Fitting a nanobody to a MerR family regulator

How does a binder cover a surface where greasy side chains, charged groups and bare backbone lie side by side? Burying hydrocarbon is usually favorable, but a polar group that loses its water needs a new partner. That is the problem posed by our target, a MerR family transcriptional regulator from Microbacteriaceae.

Target sequence: MTASLVLALPPRLDLGMVAAASGVHPDLVRRFVDLGLVSARRDDSGRLWFSPAAPGLVRRIVRLHADLSLNYTAVALVIDLLDRIDVLENRRWALR

Starting nanobody: EVQLVESGGGLVQPGRSLTLSCAASGFILNGYRMGWYRQAPGKQRELVAAIRIVLTYYADSVKGRFTISRDNAKNSIYLQMNSLRPEDTALYYCARMEGTYGGGGDPVWGQGTQVTVSS

Folding the sequences together gives this model.
């Protein structure tokens, strides 16, 4: 009898997994957390956990930095504006 | 476990000030859009102030009187409320809204702290 798969959805990644999947050094991922560019949960032991979408976000941040010559502060502003657009277009469904 | 705990509410006279605090646990606060909401009896809950990575937002009714701030070291946000008016009377909630791209999640609400502005 196989142990039942816990549908732990969404799956979660630790810092090393995000860095490996993004092709960046873990220090850069931590810098993005410190800058607020990437969201993380913290468990009771203090370990950071990320959604499966985090590697894609990390790659996008790096591309914005490289392709548009934006420093990471400017990338933060772009992210804030994109989040604002999402809120306005999706009309507070998360706020109920 | 993700949790938000508000504090700092109370009874004050018009024209006075209060500072509300919201301590977050279970997540790194600065990667999420955070906000203060309020709900007076018989009214809909309304957004009062929000803070993102860089940008802040204020409802017109509080602009110039209220200030939202964040202390990443304490994993907390604050609402400084100056020049309080009777119409500011409400239950004030801290909320975590969506994170940045890739870090989403359901909204999280605190239990609220009561602010009463009355002679």
């Amino acid at each position: 009898m196989t142990a039942s798969l816990v549908l732990a959805l969404p799956p979660r990644l630790d810092l090393g997994m995000v860095a490996a999947a993004s092709g960046v050094h873990p220090d850069l991922v931590r810098r993005f957390v410190d800058l607020g560019l990437v969201s993380a949960r913290r468990d009771d032991s203090g370990r950071l956990w990320f959604s499966p979408a985090a590697p894609g976000l990390v790659r996008r941040i790096v591309r914005l930095h490289a392709d548009l010559s934006l420093n990471y502060t400017a990338v933060a502003l772009v992210i804030d504006l994109l989040d604002r657009i999402d809120v306005l277009e999706n009309r507070r469904w998360a706020l109920r | 476990e993700v949790q938000l705990v508000e504090s700092g509410g109370g009874l004050v006279q018009p024209g006075r000030s209060l500072t509300l605090s919201c301590a977050a646990s279970g997540f790194i606060l600065n990667g999420y859009r955070m906000g203060w909401y309020r709900q007076a009896p018989g009214k809909q809950r309304e957004l009062v102030a929000a803070i993102r990575i860089v940008l802040t937002y204020y409802a017109d009714s509080v602009k110039g009187r209220f200030t939202i701030s964040r202390d990443n070291a304490k994993n907390s946000i604050y609402l400084q409320m100056n020049s309080l008016r009777p119409e500011d009377t409400a239950l004030y909630y801290c909320a975590r809204m969506e994170g940045t791209y890739g870090g989403g999640g359901d909204p999280v609400w605190g239990q609220g702290t009561q602010v009463t502005v009355s002679s």

Every structure here is computed, and every effect on binding is a prediction model's judgment of the interface, not a measurement. Numbering runs sequentially along each chain, with no antibody scheme. Each mutant is made by editing the baseline, the best binder design so far.

Q: Binder I28, in CDR1, rests against target V33, A40, R42 and L48 and pairs its backbone with A40. What does I28Y do?

A: The mutant is predicted to bind more weakly, so I28 stays. The model cannot place it reliably; perhaps the ring fits this patch less well.

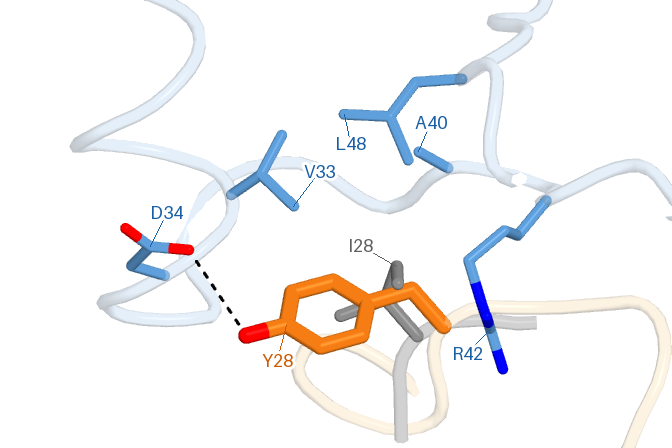
I28Y near target V33, A40, R42 and L48, with the old side chain gray, the new one orange and target residues blue. Dashes in these pictures mark polar contacts in a single prediction; the discussion ignores those that don't recur across predictions.

Q: Binder N30 hydrogen bonds to the target's D34 backbone, while binder I53, in CDR2, nestles among target G36, L37, A76, I79 and D80. What about N30T/I53R?

A: It is a poorer predicted binder, with no dependable pose. Burying a charge at 53 could be costly, but either edit may be responsible.

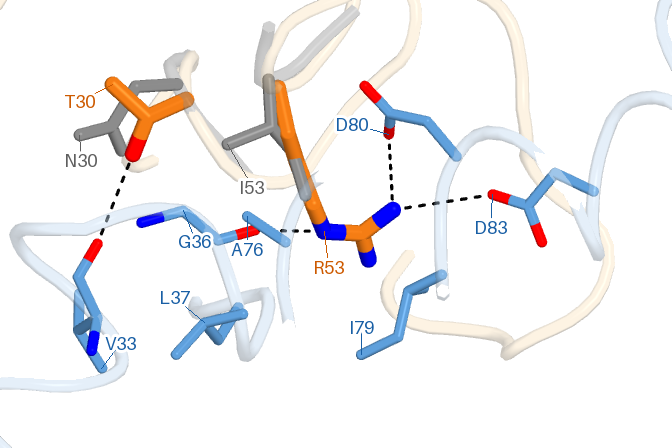
N30T/I53R with target G36, L37, A76, I79 and D80.

Q: Neither L29 in the binder's CDR1 nor M97 in its CDR3 keeps steady contact with the target. Does L29I/M97R matter?

A: The modelled interaction gets stronger, and both edits enter the baseline. Binder R52 gains a salt bridge to target D83, and binder Y101 a hydrogen bond to the target's S39 backbone. The new arginine itself sits near a like charge, target R96, so the benefit may be indirect, and neither edit can claim it alone.

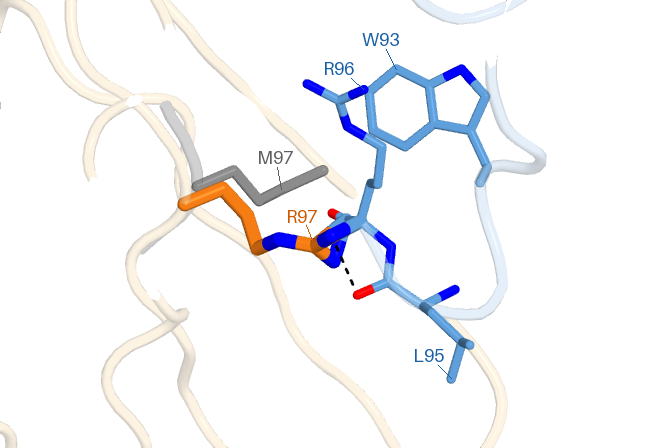
M97R beside target W93, L95 and R96.

Q: Binder T100, in CDR3, touches target L37 and V38 and hydrogen bonds with S39. How does T100I fare?

A: It is less likely to bind, by the model. Isoleucine only grazes target I79, and binder Y101 also lets go of target S39. The threonine hydroxyl probably helps seat CDR3 on this target loop.

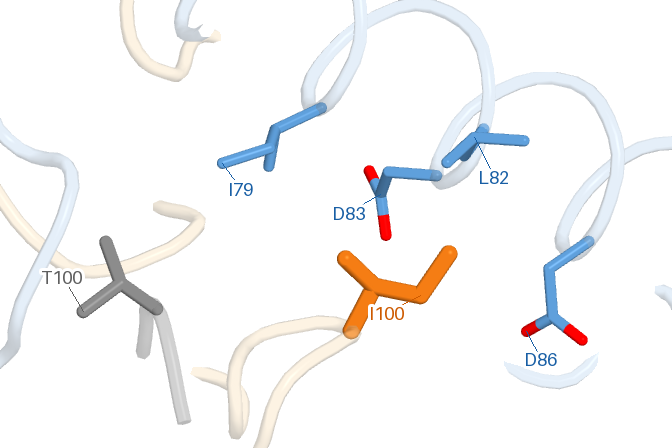
T100I near target I79, L82, D83 and D86, with the old binder laid onto the new pose.

Q: The backbone of binder G31, in CDR1, hydrogen bonds to target S39, as binder T100 does. What follows from G31A/T100S?

A: Predicted binding is much weaker. The alanine meets target G36, V38 and S39, while the serine bonds to D83 and D86 on the target helix. CDR3 seems to leave its seat despite keeping a hydroxyl, though we cannot say which edit moves it.

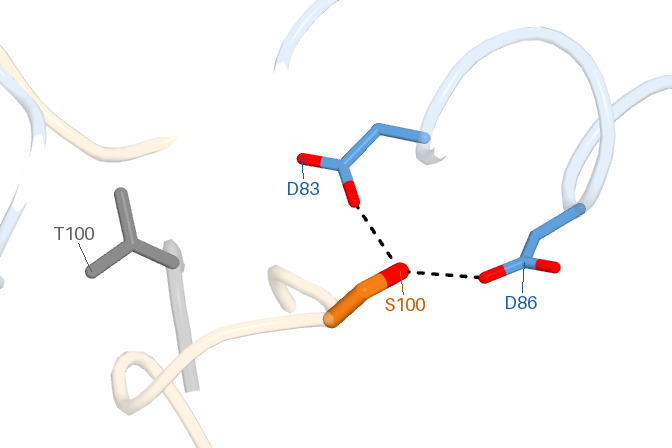
T100S near target D83 and D86, with the old binder laid onto the new pose.

Q: Binder V54, in CDR2, lies on target A76 and L77, its backbone bonded to D80. What happens with V54S?

A: The modelled interaction gets weaker. Serine just brushes target D80, and binder I53 loses its backbone bond to that residue. Valine's nonpolar contact likely steadies the loop over the carboxylate.

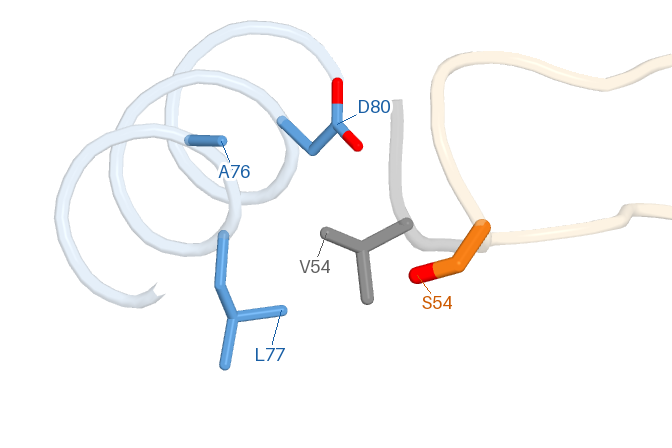
V54S with target A76, L77 and D80.

Q: Return to binder N30 and its bond to the target's D34 backbone. What does N30Y do on its own?

A: The mutant is a far poorer predicted binder and finds no convincing pose. A short polar side chain may suit this spot, where a ring could crowd the target backbone.

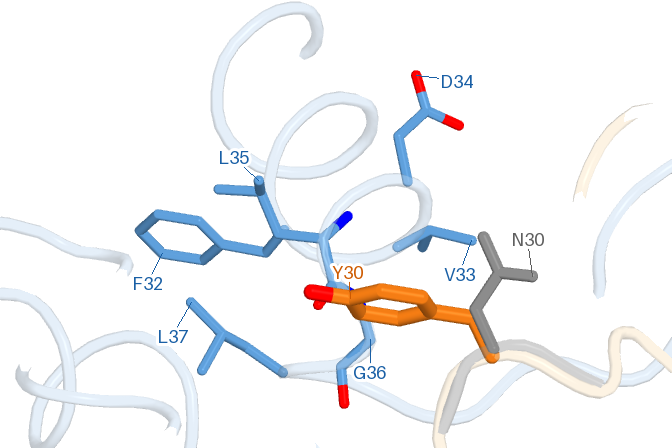
N30Y laid onto the earlier design's pose, near target V33, D34, L35 and G36.

Q: Binder R33, in CDR1, forms a salt bridge with target D83 but also lies near target R96. Where does R33N leave us?

A: Predicted binding is about the same, and the baseline keeps arginine. Asparagine hardly reaches D83, but the pose shifts and binder T100 bonds to it. New contacts and less charge repulsion may offset the lost bridge.

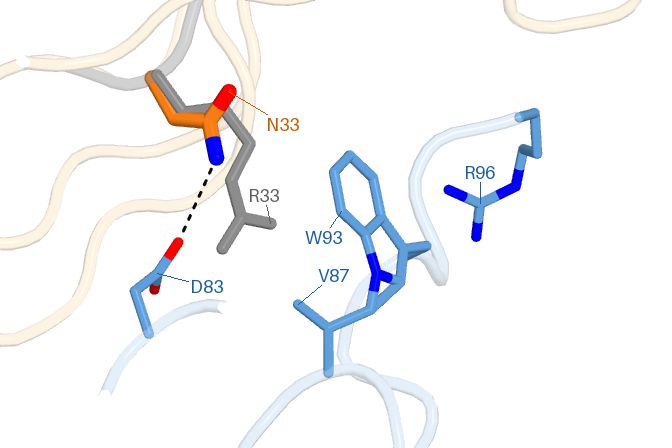
R33N with target D83, V87, W93 and R96.

Q: Binder R97 also sits close to the positive target R96. What if R97D reverses its charge?

A: This mutant is predicted to bind more weakly. Aspartate makes no salt bridge and merely skims target R92, W93 and L95, while binder T100 loses contacts with target L37 and S39. Reversing the charge apparently unsettles CDR3 without winning a partner.

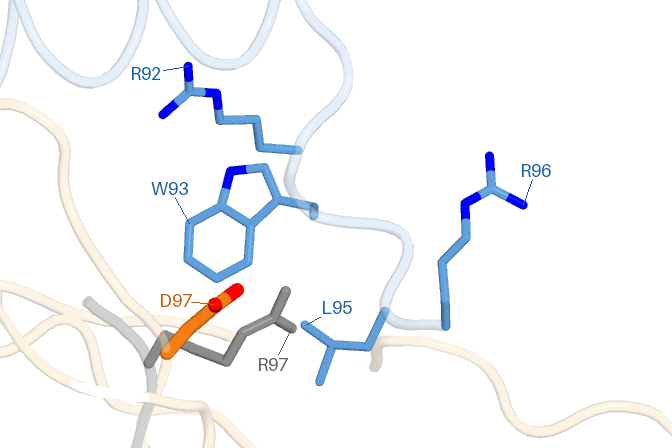
R97D with target R92, W93, L95 and R96.

Q: Suppose binder R33, the partner of target D83, becomes aromatic. How does R33Y compare?

A: It is a poorer predicted binder. Tyrosine leans on target W93, while binder R52 and Y101 lose contacts with target D80 and S39, respectively. Since asparagine is tolerated, the ring's rearrangement of the interface is a likelier cause than the missing charge.

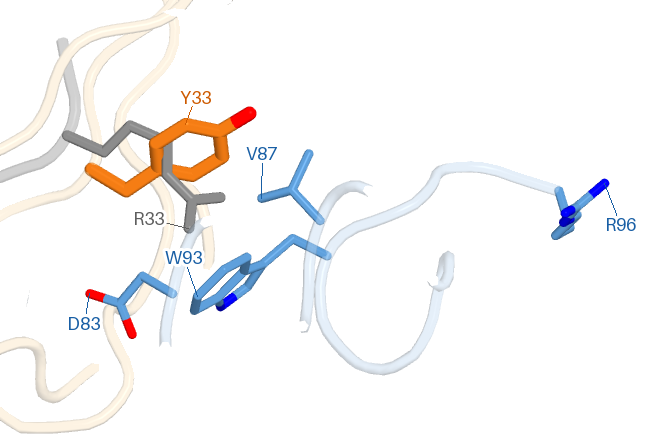
R33Y beside target D83, V87, W93 and R96.

Q: Binder L55, in CDR2, covers target L77, D80 and L81. What comes of L55Y?

A: The modelled interaction is essentially unchanged, so leucine remains. Tyrosine keeps the backbone bond to target D80 and trades leucine's packing for contact and a hydrogen bond with target R84, seemingly an even exchange.

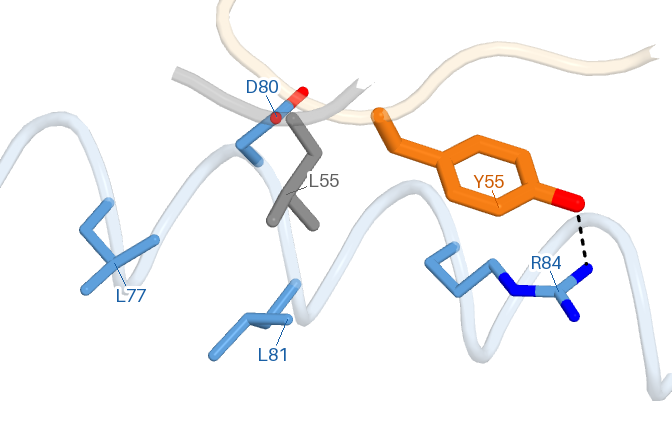
L55Y with target L77, D80, L81 and R84.

Q: Binder Y32, in CDR1, rests on target S39. What would you expect of Y32Q?

A: By the model, it is less likely to bind. Glutamine hydrogen bonds to S39, but the pose shifts: binder G26 loses its backbone pairing with target R42, and binder I28 leaves target V33 and L48. The new bond presumably does not repay those losses.

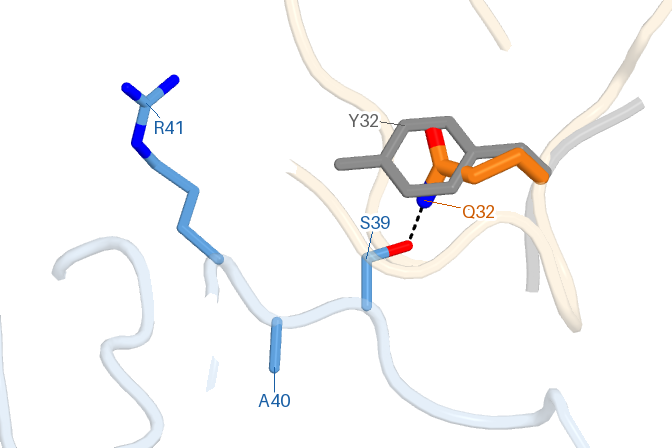
Y32Q with target S39, A40 and R41.

Q: Binder Y57, in CDR2, makes only glancing contact with target R84. What about Y57D?

A: The mutant is predicted to bind more tightly and becomes the baseline. Aspartate forms a salt bridge with R84, and binder R52 now lies against that same arginine. The acid plausibly eases the meeting of these positive charges.

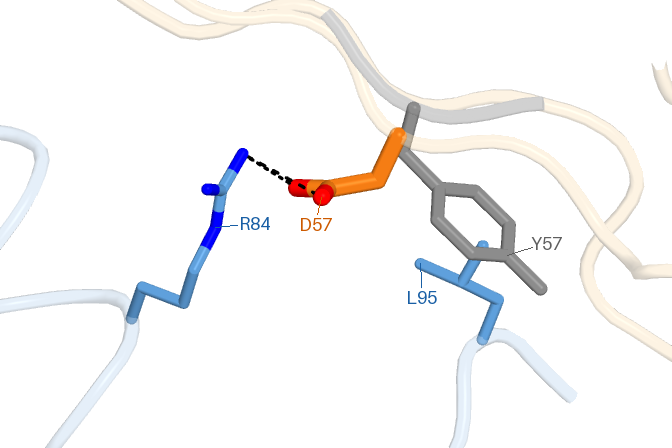
Y57D with target R84 and L95.

Q: With binder D57 now paired to target R84, what does D57W do?

A: The modelled interaction gets far weaker. Tryptophan finds no lasting contact, which suggests that this position rewards complementary charge and has little use for bulk.

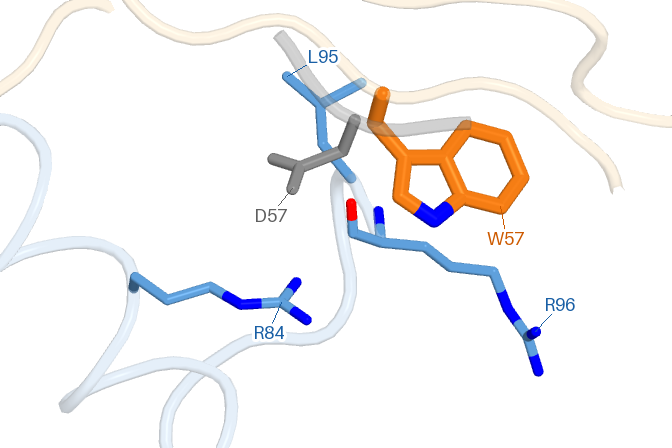
D57W with target R84, L95 and R96.

Q: Binder Y32 still lies against target S39. How does Y32R fare?

A: It is a better predicted binder, and we carry it forward. Arginine stays on S39 and hydrogen bonds to the target's G36 backbone. The pose shifts, bringing binder Y101 onto target L82 and D83 at the cost of some contacts from binder G26, I28 and G31. Glutamine also shifts the pose, so arginine's longer reach may make the difference.

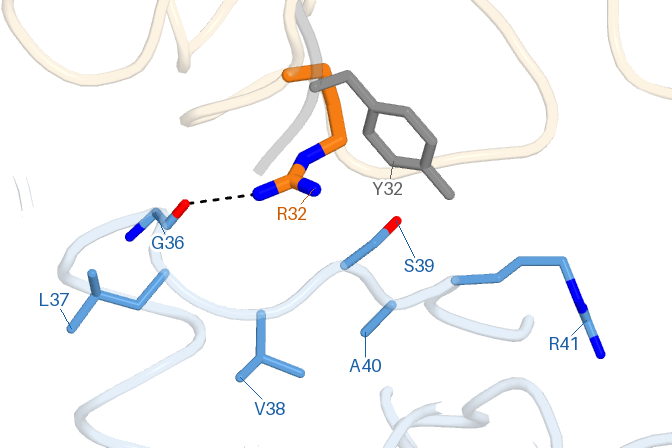
Y32R along target G36 through R41.

Q: Binder G31 now only brushes target G36, and binder G102, in CDR3, skims target S39 and L57. What follows from G31N/G102Y?

A: The mutant is predicted to bind much more weakly. Tyrosine engages target S39, I79, D80 and D83, while asparagine touches little. The binder shifts, and its N30, R32 and R33 lose their polar links to the target. One or both glycines may be needed for their small size or flexibility.

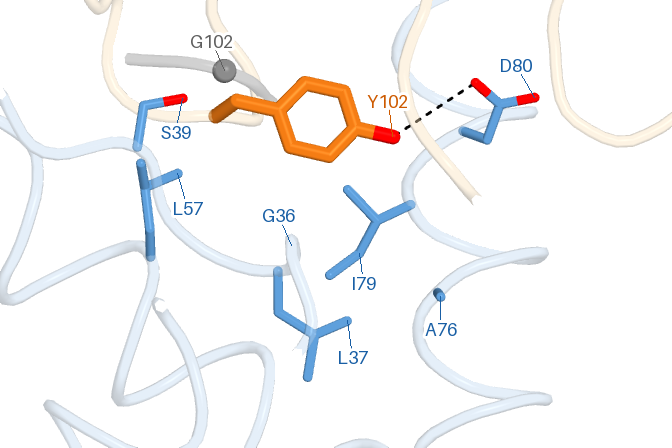
G102Y with target S39, L57, I79 and D80.

Q: Binder V54 still sits on target A76 and L77. What does the larger side chain of V54Y bring?

A: A far poorer predicted binder. Tyrosine keeps those contacts and adds target T73, while binder I53 loses target I79. The ring may lift its neighbor, although the contacts hardly explain so large a drop.

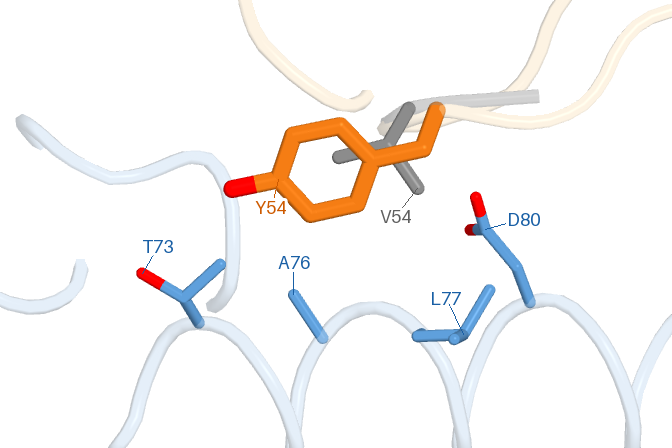
V54Y with target T73, A76, L77 and D80.

Q: Binder G26, in CDR1, scarcely meets target R41, while binder D57 pairs with target R84. What is the net effect of G26I/D57S?

A: The modelled interaction gets weaker. Isoleucine pairs its backbone with target R42, but serine holds no steady contact. The lost salt bridge is the natural suspect, though this mutant does not separate the edits.

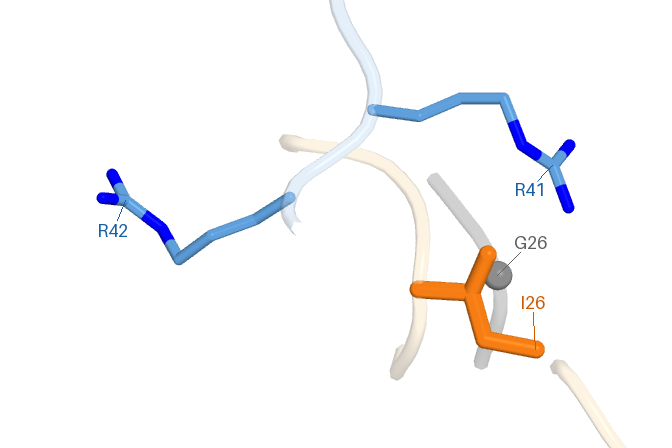
G26I beside target R41 and R42.

Q: Binder I53 spans target G36 and L37 in the loop and A76, I79 and D80 in the helix. What does I53N do?

A: It is far less likely to bind, by the model, and no trustworthy pose emerges. Asparagine is not much smaller, so the loss of hydrophobic character is the probable cause.

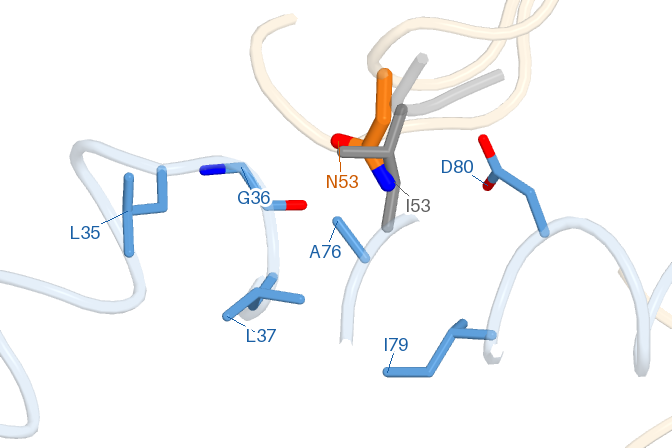
I53N laid onto the earlier design's pose, near target G36, L37, A76, I79 and D80.

The best design overall carries L29I/Y32R/Y57D/M97R. It is a far better predicted binder than the start, and the model is confident of its interface.

Final sequence: EVQLVESGGGLVQPGRSLTLSCAASGFIINGRRMGWYRQAPGKQRELVAAIRIVLTDYADSVKGRFTISRDNAKNSIYLQMNSLRPEDTALYYCARREGTYGGGGDPVWGQGTQVTVSS

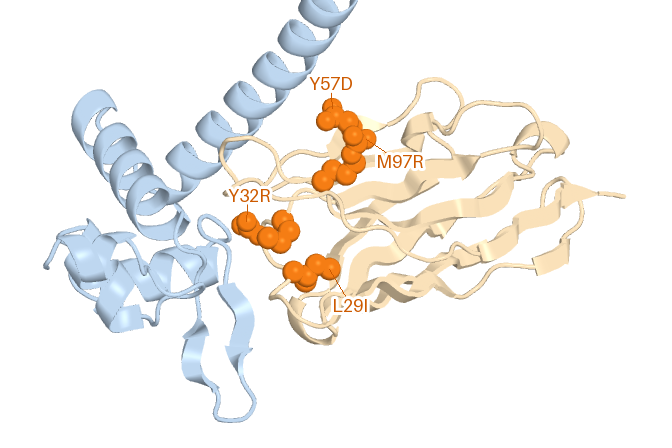
The final complex, with the target pale blue, the binder pale orange and side chains that differ from the start as orange spheres.

So what does this target want? The predictions favor a hydrophobic CDR2 tip whose backbone bonds to target D80: isoleucine at binder 53, between the target's loop and helix, a compact valine at 54, and leucine or tyrosine at 55. Around it they favor polar partners, with binder D57 facing target R84 and binder N30 and R32 reaching the target loop's backbone. Binder R33 and R52 pair with target D83, though R33 can yield to asparagine. Binder I28 and Y101 supply further packing, and at binder 97 arginine is preferred to aspartate.

The predictions disfavor tyrosine at binder 28, 30, 33 and 54, aromatic rings at 57, polar side chains at 53 and 54, and isoleucine at 100. Both mutants that replace binder G31 also fare badly, each with a second edit. Above all, they favor judging a new contact together with whatever it displaces.